The target is a DUF4911 domain-containing protein from Desulfatibacillum, or possibly one domain of it: MECNLHKYRVDPREIHFIRFIMEACDHVAVVSTIDVKSGLISLSVPPDREEEAEEIMNSLGRSMFLDKLEDREQTP

The starting binder is a nanobody of 121 residues: QVQLVESGGGLVQAGGSLRLSCAASGRILSIIVMGWFRQAPGKEREFVAVVNGSGDKTDYAHSVKGRFTISRDNAKNTVYLQMNSLKPEDTAVYYCAVFARLLSGSIDLYWGQGTQVTVSS

This is the structural model for those sequences.
């Protein structure tokens, strides 16, 4: 089963809480910290859980800083 | 809609203890996690502690680990924060937070109005 990676920049102080949420939601995503100081994390999400994981992150984003990093190319 | 009622805040001397409570009610399908955050004057809100739905898994901010204990009573949909060995640095408004799925199917993070904790030296 392939998982998709989604990158976010978050408040570093919220990383523990975000991880705890994902695990409590039947491990809908595996959270990996890419850079703790800048709050760069990735979510590894199974394809059949994408809608649920996005719903969760959108709800958390209403209460805390979460910036989804698009995989679109940024070119000059 | 979800209603959160916090209690237990107050003024206490350094080294003392307080116990915060937060009861959740409303059209809730399931409470996924309950937790506590705090905000000191002039600072950003920060995570303090969290507990899962069954009550068997917890996590804490480094600054409170060993001094604070989170627990919950599932029959009352109530979360507690036992705060021991309080320091002036713990002075803040403490917010209850509940991550829940409603009967409507919606999922969100809900917040209490906060309770003031003041630790004098």
């Amino acid at each position: 089963m392939e998982c998709n990676l989604h990158k976010y920049r978050v408040d570093p102080r919220e990383i523990h809480f975000i991880r705890f949420i994902m695990e409590a939601c039947d491990h809908v995503a595996v959270v990996s910290t890419i850079d703790v100081k800048s709050g760069l994390i990735s979510l590894s999400v199974p394809p059949d859980r994408e809608e649920e994981a996005e719903e969760i992150m959108n709800s958390l984003g209403r209460s805390m800083f979460l910036d989804k990093l698009e995989d679109r190319e940024q070119t000059p | 809609q979800v209603q959160l009622v916090e209690s237990g805040g107050g003024l206490v001397q350094a080294g003392g203890s307080l116990r915060l409570s937060c009861a959740a009610s409303g059209r809730i399908l399931s409470i996924i996690v309950m937790g506590w955050f705090r905000q000191a004057p002039g600072k950003e809100r920060e995570f303090v502690a969290v507990v899962n739905g069954s009550g068997d898994k917890t996590d804490y901010a480094h600054s409170v680990k060993g001094r604070f204990t989170i627990s919950r009573d599932n029959a009352k949909n109530t979360v507690y924060l036992q705060m021991n060995s309080l320091k002036p640095e713990d002075t803040a408004v403490y917010y209850c937070a509940v991550f829940a799925r409603l009967l409507s199917g919606s999922i969100d993070l809900y917040w209490g109005q906060g309770t003031q904790v003041t630790v004098s030296s």

The site is largely helical. Target residues F17, F20, I21, I56 and L60 offer hydrophobic surface, accompanied by polar and charged groups such as R13, H16, E55 and S63. The nanobody meets them with its three CDR loops and part of its framework. Residues are numbered sequentially along each chain, not by an antibody scheme.

Every structure and every effect on binding described here comes from computation, not experiment. Each trial makes replacements in the binder and compares the result with the working design, the best one so far.

## Trial 1: R101I and L109F

Both replacements are in CDR3, where R101 forms a salt bridge with target E55 and L109 packs against target F17 and L60. Compared with the starting design, the variant is predicted to bind far worse.

F109 keeps the leucine's contacts, adding target S63 and a backbone hydrogen bond to target S59, while I101 finds no steady partner. Losing the charge pair may be costly, although the bulkier ring could also contribute.

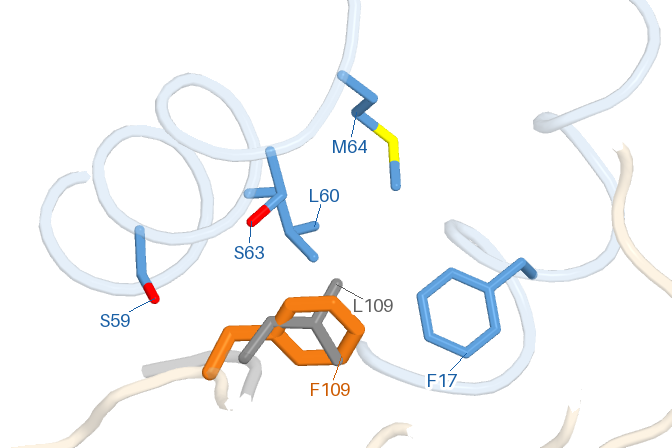
L109F beside target F17, S59, L60 and S63, with the old side chain gray, the new one orange and target residues blue. In every panel, a dashed line is a polar contact in that particular model; the description keeps to bonds found in a majority of the models.

## Trial 2: V33Y

V33, in CDR1, rests against target F17, F20 and I21. With V33Y, the modelled association seems to deteriorate sharply.

The variant has no reliable bound arrangement, so its contacts cannot be read. A plausible inference is that a large, rigid ring does not fit where valine sits.

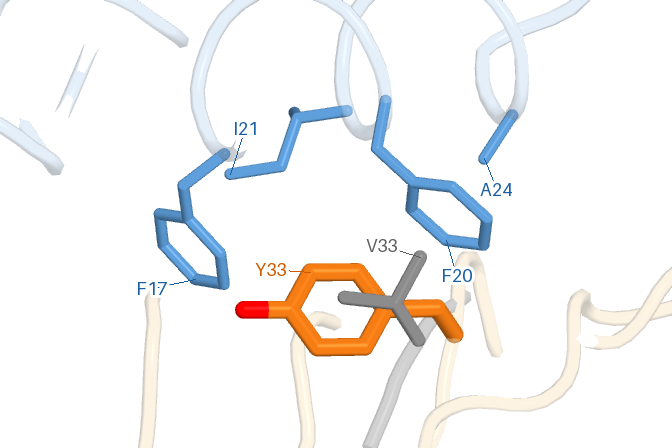
V33Y with target F17, F20, I21 and A24.

## Trial 3: V33F and F99L

V33 again starts among target F17, F20 and I21, while F99 in CDR3 lies against target I21, I56 and L60. The takeaway for this pair is that predicted binding falls steeply.

F33 retains target F17 and I21 but loses F20, and L99 only grazes the target. Binder R101 also switches from target E55 to E52. A poorly fitting ring at 33 would agree with trial 2, but the two effects are not separated.

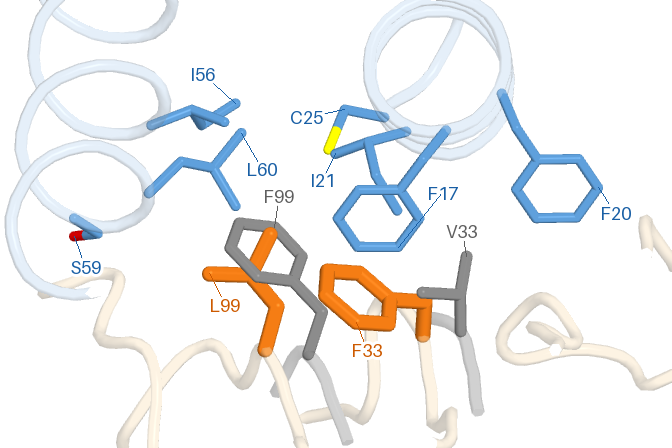
V33F and F99L with target F17, F20, I21, I56 and L60.

## Trial 4: I32P and D108L

I32 in CDR1 contacts target A24 and C25, and D108 in CDR3 forms a salt bridge with target R62. Set against the working design, the variant is predicted to bind better, and both replacements are carried forward.

P32 keeps target C25, while L108 merely brushes target S59 and R62. Elsewhere, binder R101 moves from target E55 to E52, I107 gains target I56, R45 packs against target S63, and L109 leaves target F17. Proline may steady CDR1, or CDR3 may settle more favorably without the aspartate; neither replacement can claim the gain alone.

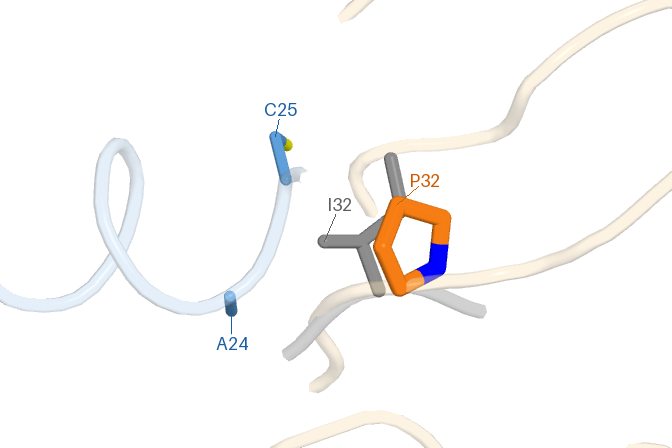
I32P next to target A24 and C25.

## Trial 5: V50E and L109Y

V50 in CDR2 packs against target F17 and F20, and the backbone of L109 now hydrogen-bonds to target S59. With V50E and L109Y, the computed association appears much weaker.

No dependable pose emerges. Placing a carboxylate against two phenylalanines would strip it of water without supplying a partner, which is a likely penalty. The tyrosine may also be too large.

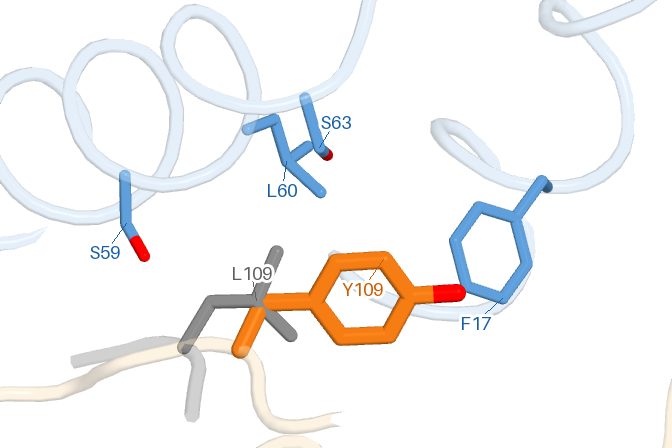
L109Y with target F17, S59, L60 and S63.

## Trial 6: P32Q

P32 sits against target C25. The result for P32Q is that predicted binding deteriorates.

Glutamine still reaches target C25. Binder D59 gains packing with target H16, while R45 loses its packing with target S63. Since the local contact survives, proline's advantage over glutamine may lie in its restraint of the backbone.

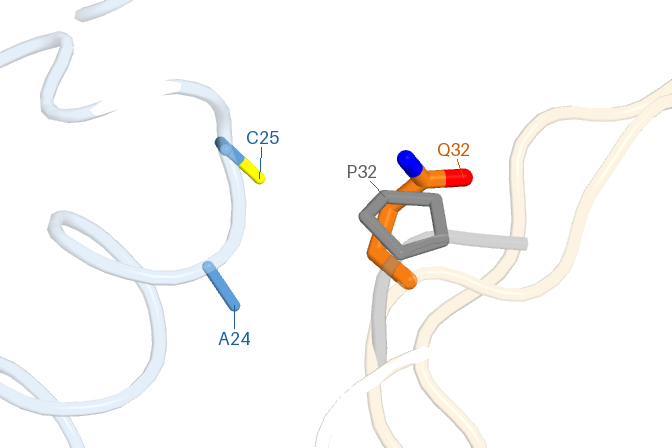
P32Q beside target A24 and C25.

## Trial 7: L29S and K57R

L29 in CDR1 has no steady contact with the target, and K57 in CDR2 leans on target F20. In the computed comparison, this variant's binding is judged about equivalent, and the working design stays as it is.

S29 likewise makes no lasting contact, and R57 still leans on target F20. Lysine and arginine both have long aliphatic stems that can lie against a ring, which probably makes the exchange easy.

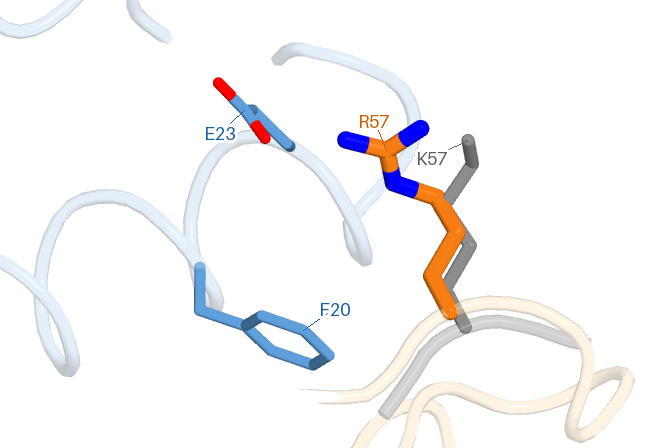
K57R with target F20 and E23.

## Trial 8: N52A and T58G

In CDR2, N52 packs against target F20, which T58 only skims. With N52A and T58G, the predicted association deteriorates greatly.

Both new residues keep roughly the same relationship to target F20, and binder R45 loses its packing with target S63. These contacts hardly explain so large a drop. Glycine might loosen the strand, or alanine might remove polar support for the loop.

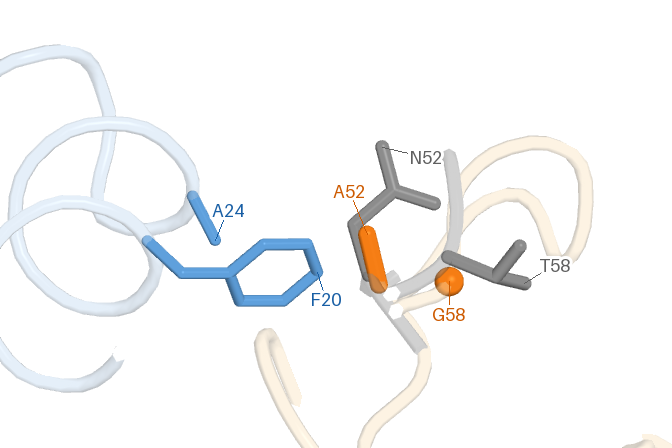
N52A and T58G near target F20 and A24.

## Trial 9: V33W and N52W

In the working design, V33 contacts target I21 and N52 contacts target F20. Here the prediction is a large loss of binding.

The complex cannot be modelled with confidence. Two tryptophans probably crowd this part of the interface, and every aromatic tried at 33 has now appeared in a much poorer variant.

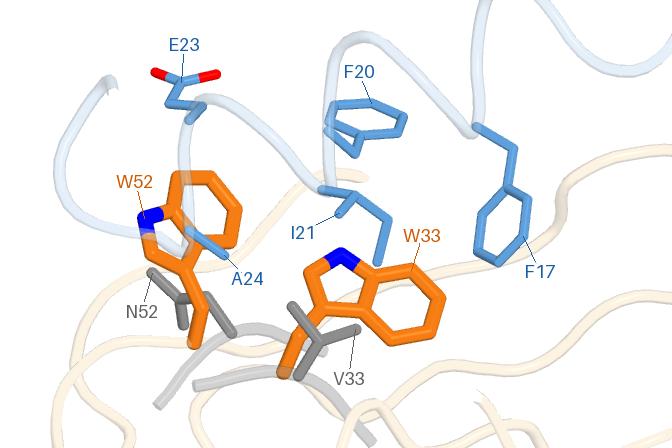
V33W and N52W with target F17, F20, I21 and A24.

## Trial 10: I107L

I107 in CDR3 packs against target E55 and I56. Measured against the working design in the model, I107L is predicted to bind worse.

L107 keeps target I56, but meets target E55 through a backbone hydrogen bond instead of packing. The two side chains are isomers, so shape probably matters: isoleucine branches closer to the backbone and may fit this surface more snugly.

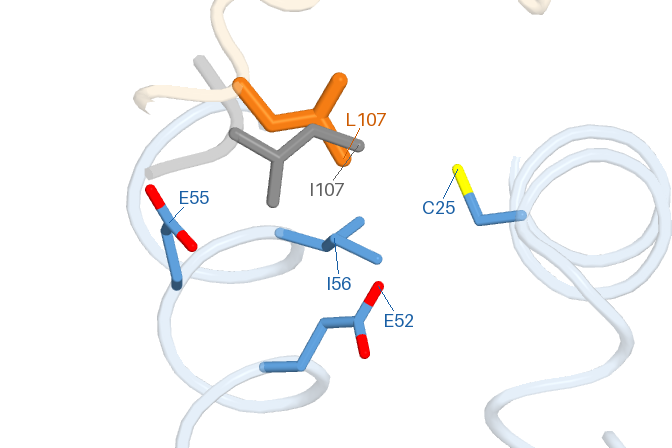
I107L with target E52, E55 and I56.

## Trial 11: V33M and N52D

V33 lies against target I21, and N52 against target F20. With V33M and N52D, the modelled association seems to hold, and neither replacement is kept.

M33 reaches target F17, F20 and I21, while D52 stays on F20. Binder P32 gains target A24, and K57 forms a salt bridge with target E23. Flexible methionine may adapt where rings cannot, and aspartate preserves asparagine's shape. The added contacts bring no net predicted benefit.

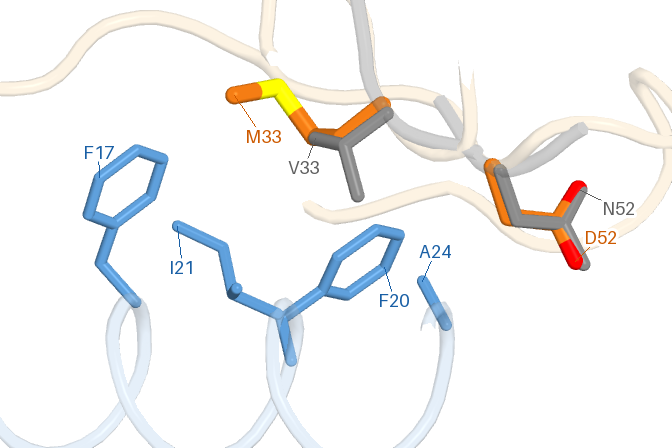
V33M and N52D with target F17, F20 and I21.

## Trial 12: G105Y and I107P

G105 in CDR3 has no stable target contact, whereas I107 rests on target E55 and I56. The takeaway for these replacements is that computed binding declines.

Y105 just grazes target E52. P107 packs against target C25, E52 and I56, and binder S106 now packs against target E55. Removing a glycine and adding a proline both restrict the backbone, so the loop may be pushed into a less favorable shape.

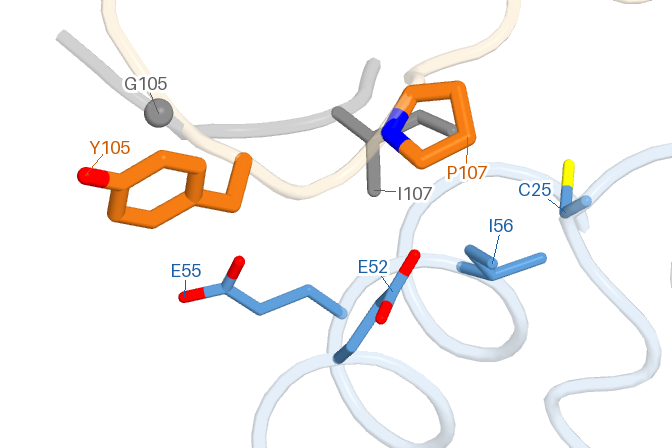
G105Y and I107P with target C25, E52, E55 and I56.

## Trial 13: T58V and R101N

T58 lightly touches target F20, and R101 forms a salt bridge with target E52. Compared with the working design, the variant is expected to bind worse.

V58 remains marginal, and N101 has no steady partner. Among other shifts, binder F47 loses target F17 while L109 regains it. As in trial 1, removing the arginine accompanies a decline, suggesting that its charge pair helps, though neither trial isolates it.

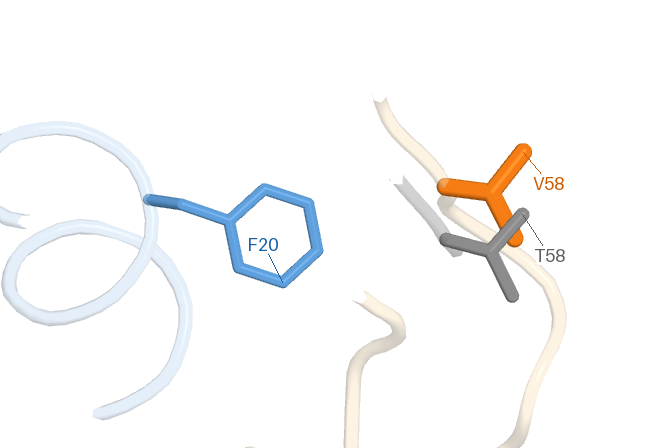
T58V near target F20.

## Trial 14: P32G and F99M

P32 contacts target C25, and F99 covers target I21, I56 and L60. With P32G and F99M, the predicted association seems to deteriorate severely.

No convincing bound pose remains. Exchanging the most constrained residue for the most flexible could unsettle CDR1, in keeping with trial 6, but the methionine's share is unknown.

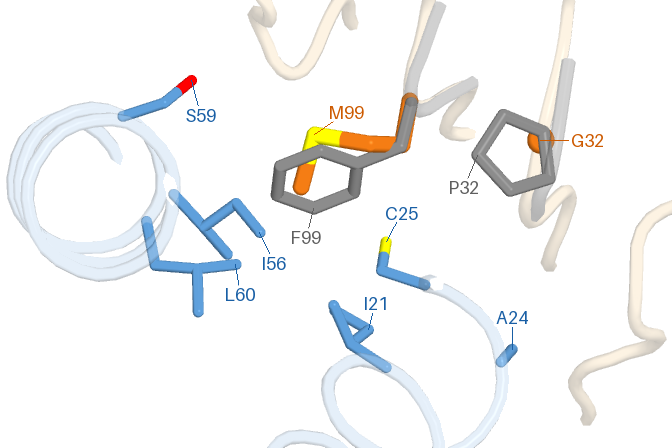
P32G and F99M with target I21, C25, I56 and L60.

## Trial 15: L109V

L109 hydrogen-bonds to target S59 through its backbone. For L109V alone, predicted binding drops a long way.

V109 packs against target S59, but the hydrogen bond is gone. A shorter, beta-branched side chain may shift the backbone. That bond cannot be the whole story, since F109 made it in a much poorer variant; leucine's size and shape probably matter too.

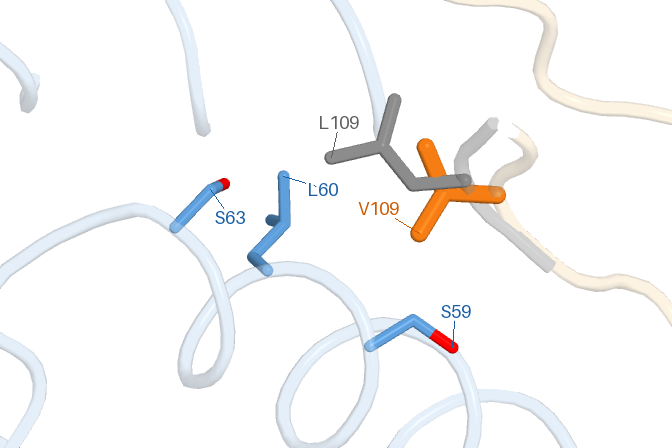
L109V with target S59, L60 and S63.

## Trial 16: D59Q

Binder D59, in CDR2, packs against target F20 and no longer makes the hydrogen bond to target H16 seen at the start. Against the working design, D59Q is predicted to bind better, and it is carried forward.

Q59 keeps target F20 and restores the bond to target H16. Its extra length probably helps it reach the histidine, and a neutral amide should be easier than a carboxylate to place beside an aromatic ring.

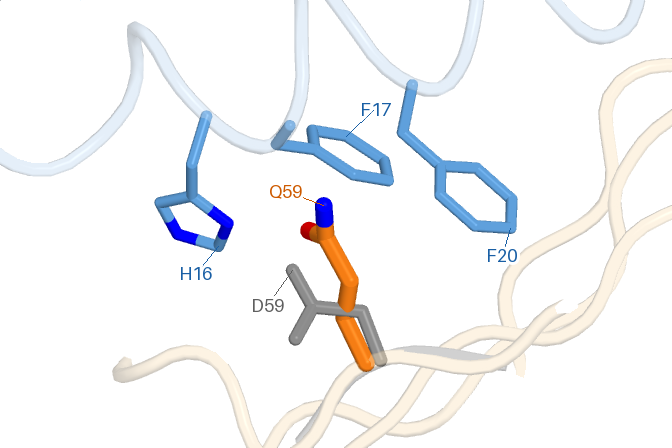
D59Q with target H16, F17 and F20.

## Trial 17: K57R

K57 still lies against target F20, now in a design carrying Q59. With K57R, the computed association appears to hold steady, so lysine stays.

R57 keeps target F20 and adds a salt bridge to target E23, while binder F99 gains target S59. As in trial 11, pairing with E23 brings no net gain, perhaps because water competes well for these charges.

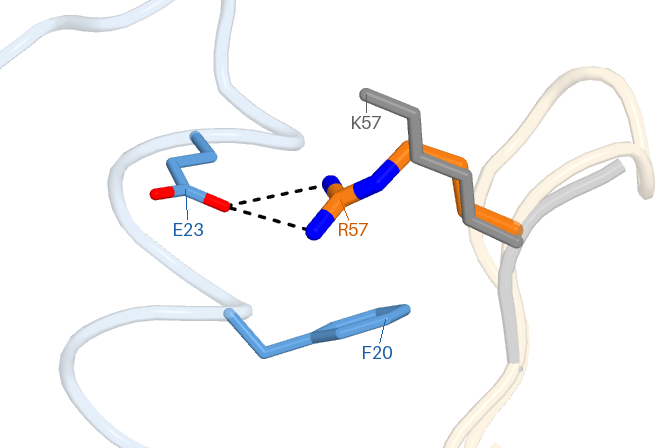
K57R beside target F20 and E23.

## Trial 18: F99L and S106H

In CDR3, F99 packs against target I21, I56 and L60, and S106 hydrogen-bonds to target E55. The takeaway here is that predicted binding improves, and both replacements join the working design.

L99 only brushes target I21 and C25. H106 keeps the hydrogen bond to target E55 and also packs against it. The histidine may supply the gain, or leucine may relieve crowding. Either way, F99L is tolerated here, which points toward V33F as the likelier problem in trial 3.

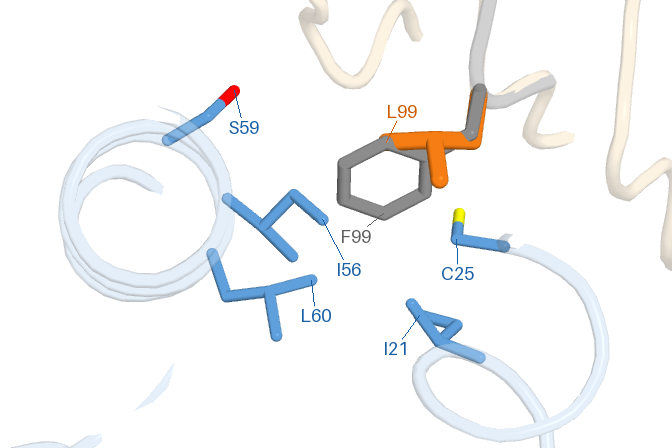
F99L with target I21, C25, I56 and L60.

## Trial 19: I107A and L108Y

I107 packs against target E55 and I56 and makes a backbone hydrogen bond to E55, while L108 skims target E55 and S59. Compared with the working design, this variant is predicted to bind far worse.

A107 retains only faint contact, Y108 packs against target S59, and binder Q59 loses its bond to target H16. The lost isoleucine packing is a likely cause, given trial 10, although the tyrosine may contribute.

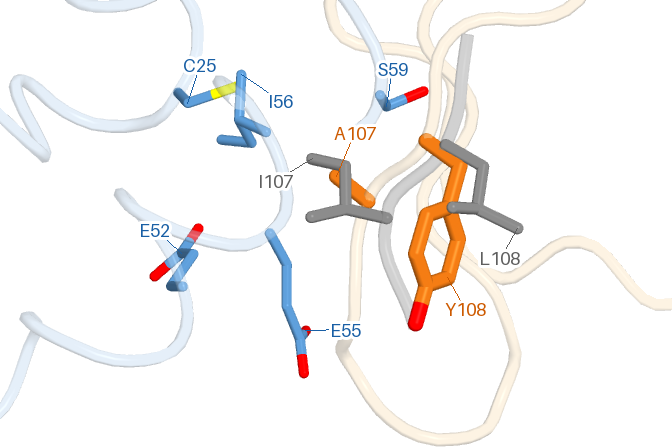
I107A and L108Y with target E55, I56 and S59.

## The final design

The best design overall is the one from trial 18: QVQLVESGGGLVQAGGSLRLSCAASGRILSIPVMGWFRQAPGKEREFVAVVNGSGDKTQYAHSVKGRFTISRDNAKNTVYLQMNSLKPEDTAVYYCAVLARLLSGHILLYWGQGTQVTVSS

It carries I32P, D59Q, F99L, S106H and D108L. It is predicted to bind far better than the starting nanobody, and its interface is modelled with confidence.

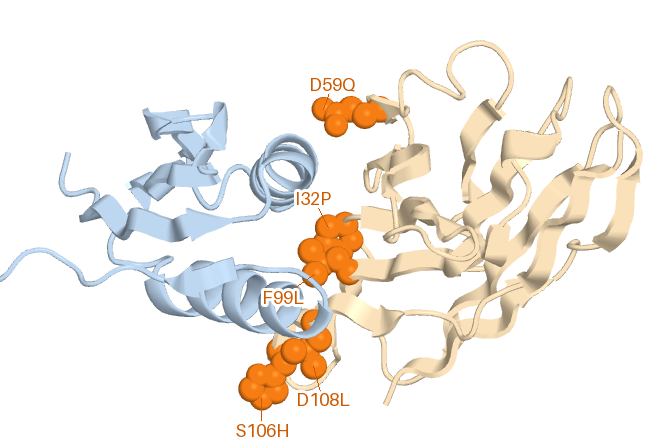
The final complex, with the target pale blue, the binder pale orange and the side chains that differ from the start as orange spheres.

## What this target wants from a binder

Over target F17, F20 and I21, the predictions favor modest hydrophobic side chains: valine at binder positions 33 and 50, with methionine tolerated at 33 alongside N52D. Beside them, they favor proline at 32 against target C25, and glutamine at 59 to span target H16 and F20.

In CDR3, the favored combination is R101 paired with target E52, H106 against target E55, I107 on target E55 and I56, and L109 against target L60 with its backbone bonded to target S59. Leucines at 99 and 108 make little contact, and each arrived with a partner replacement. Framework residues F37, E44, R45, F47 and W111 complete the interface at target F17, R13, H16 and S63, but were never varied.

The predictions argue against aromatics at 33, flexible substitutes for P32, and reshaping I107 or L109. Less directly, they discourage a charge at 50, a large change in size at 52, glycine at 58 and removal of R101. Extra contacts alone, including a salt bridge to target E23, are not enough to improve predicted binding.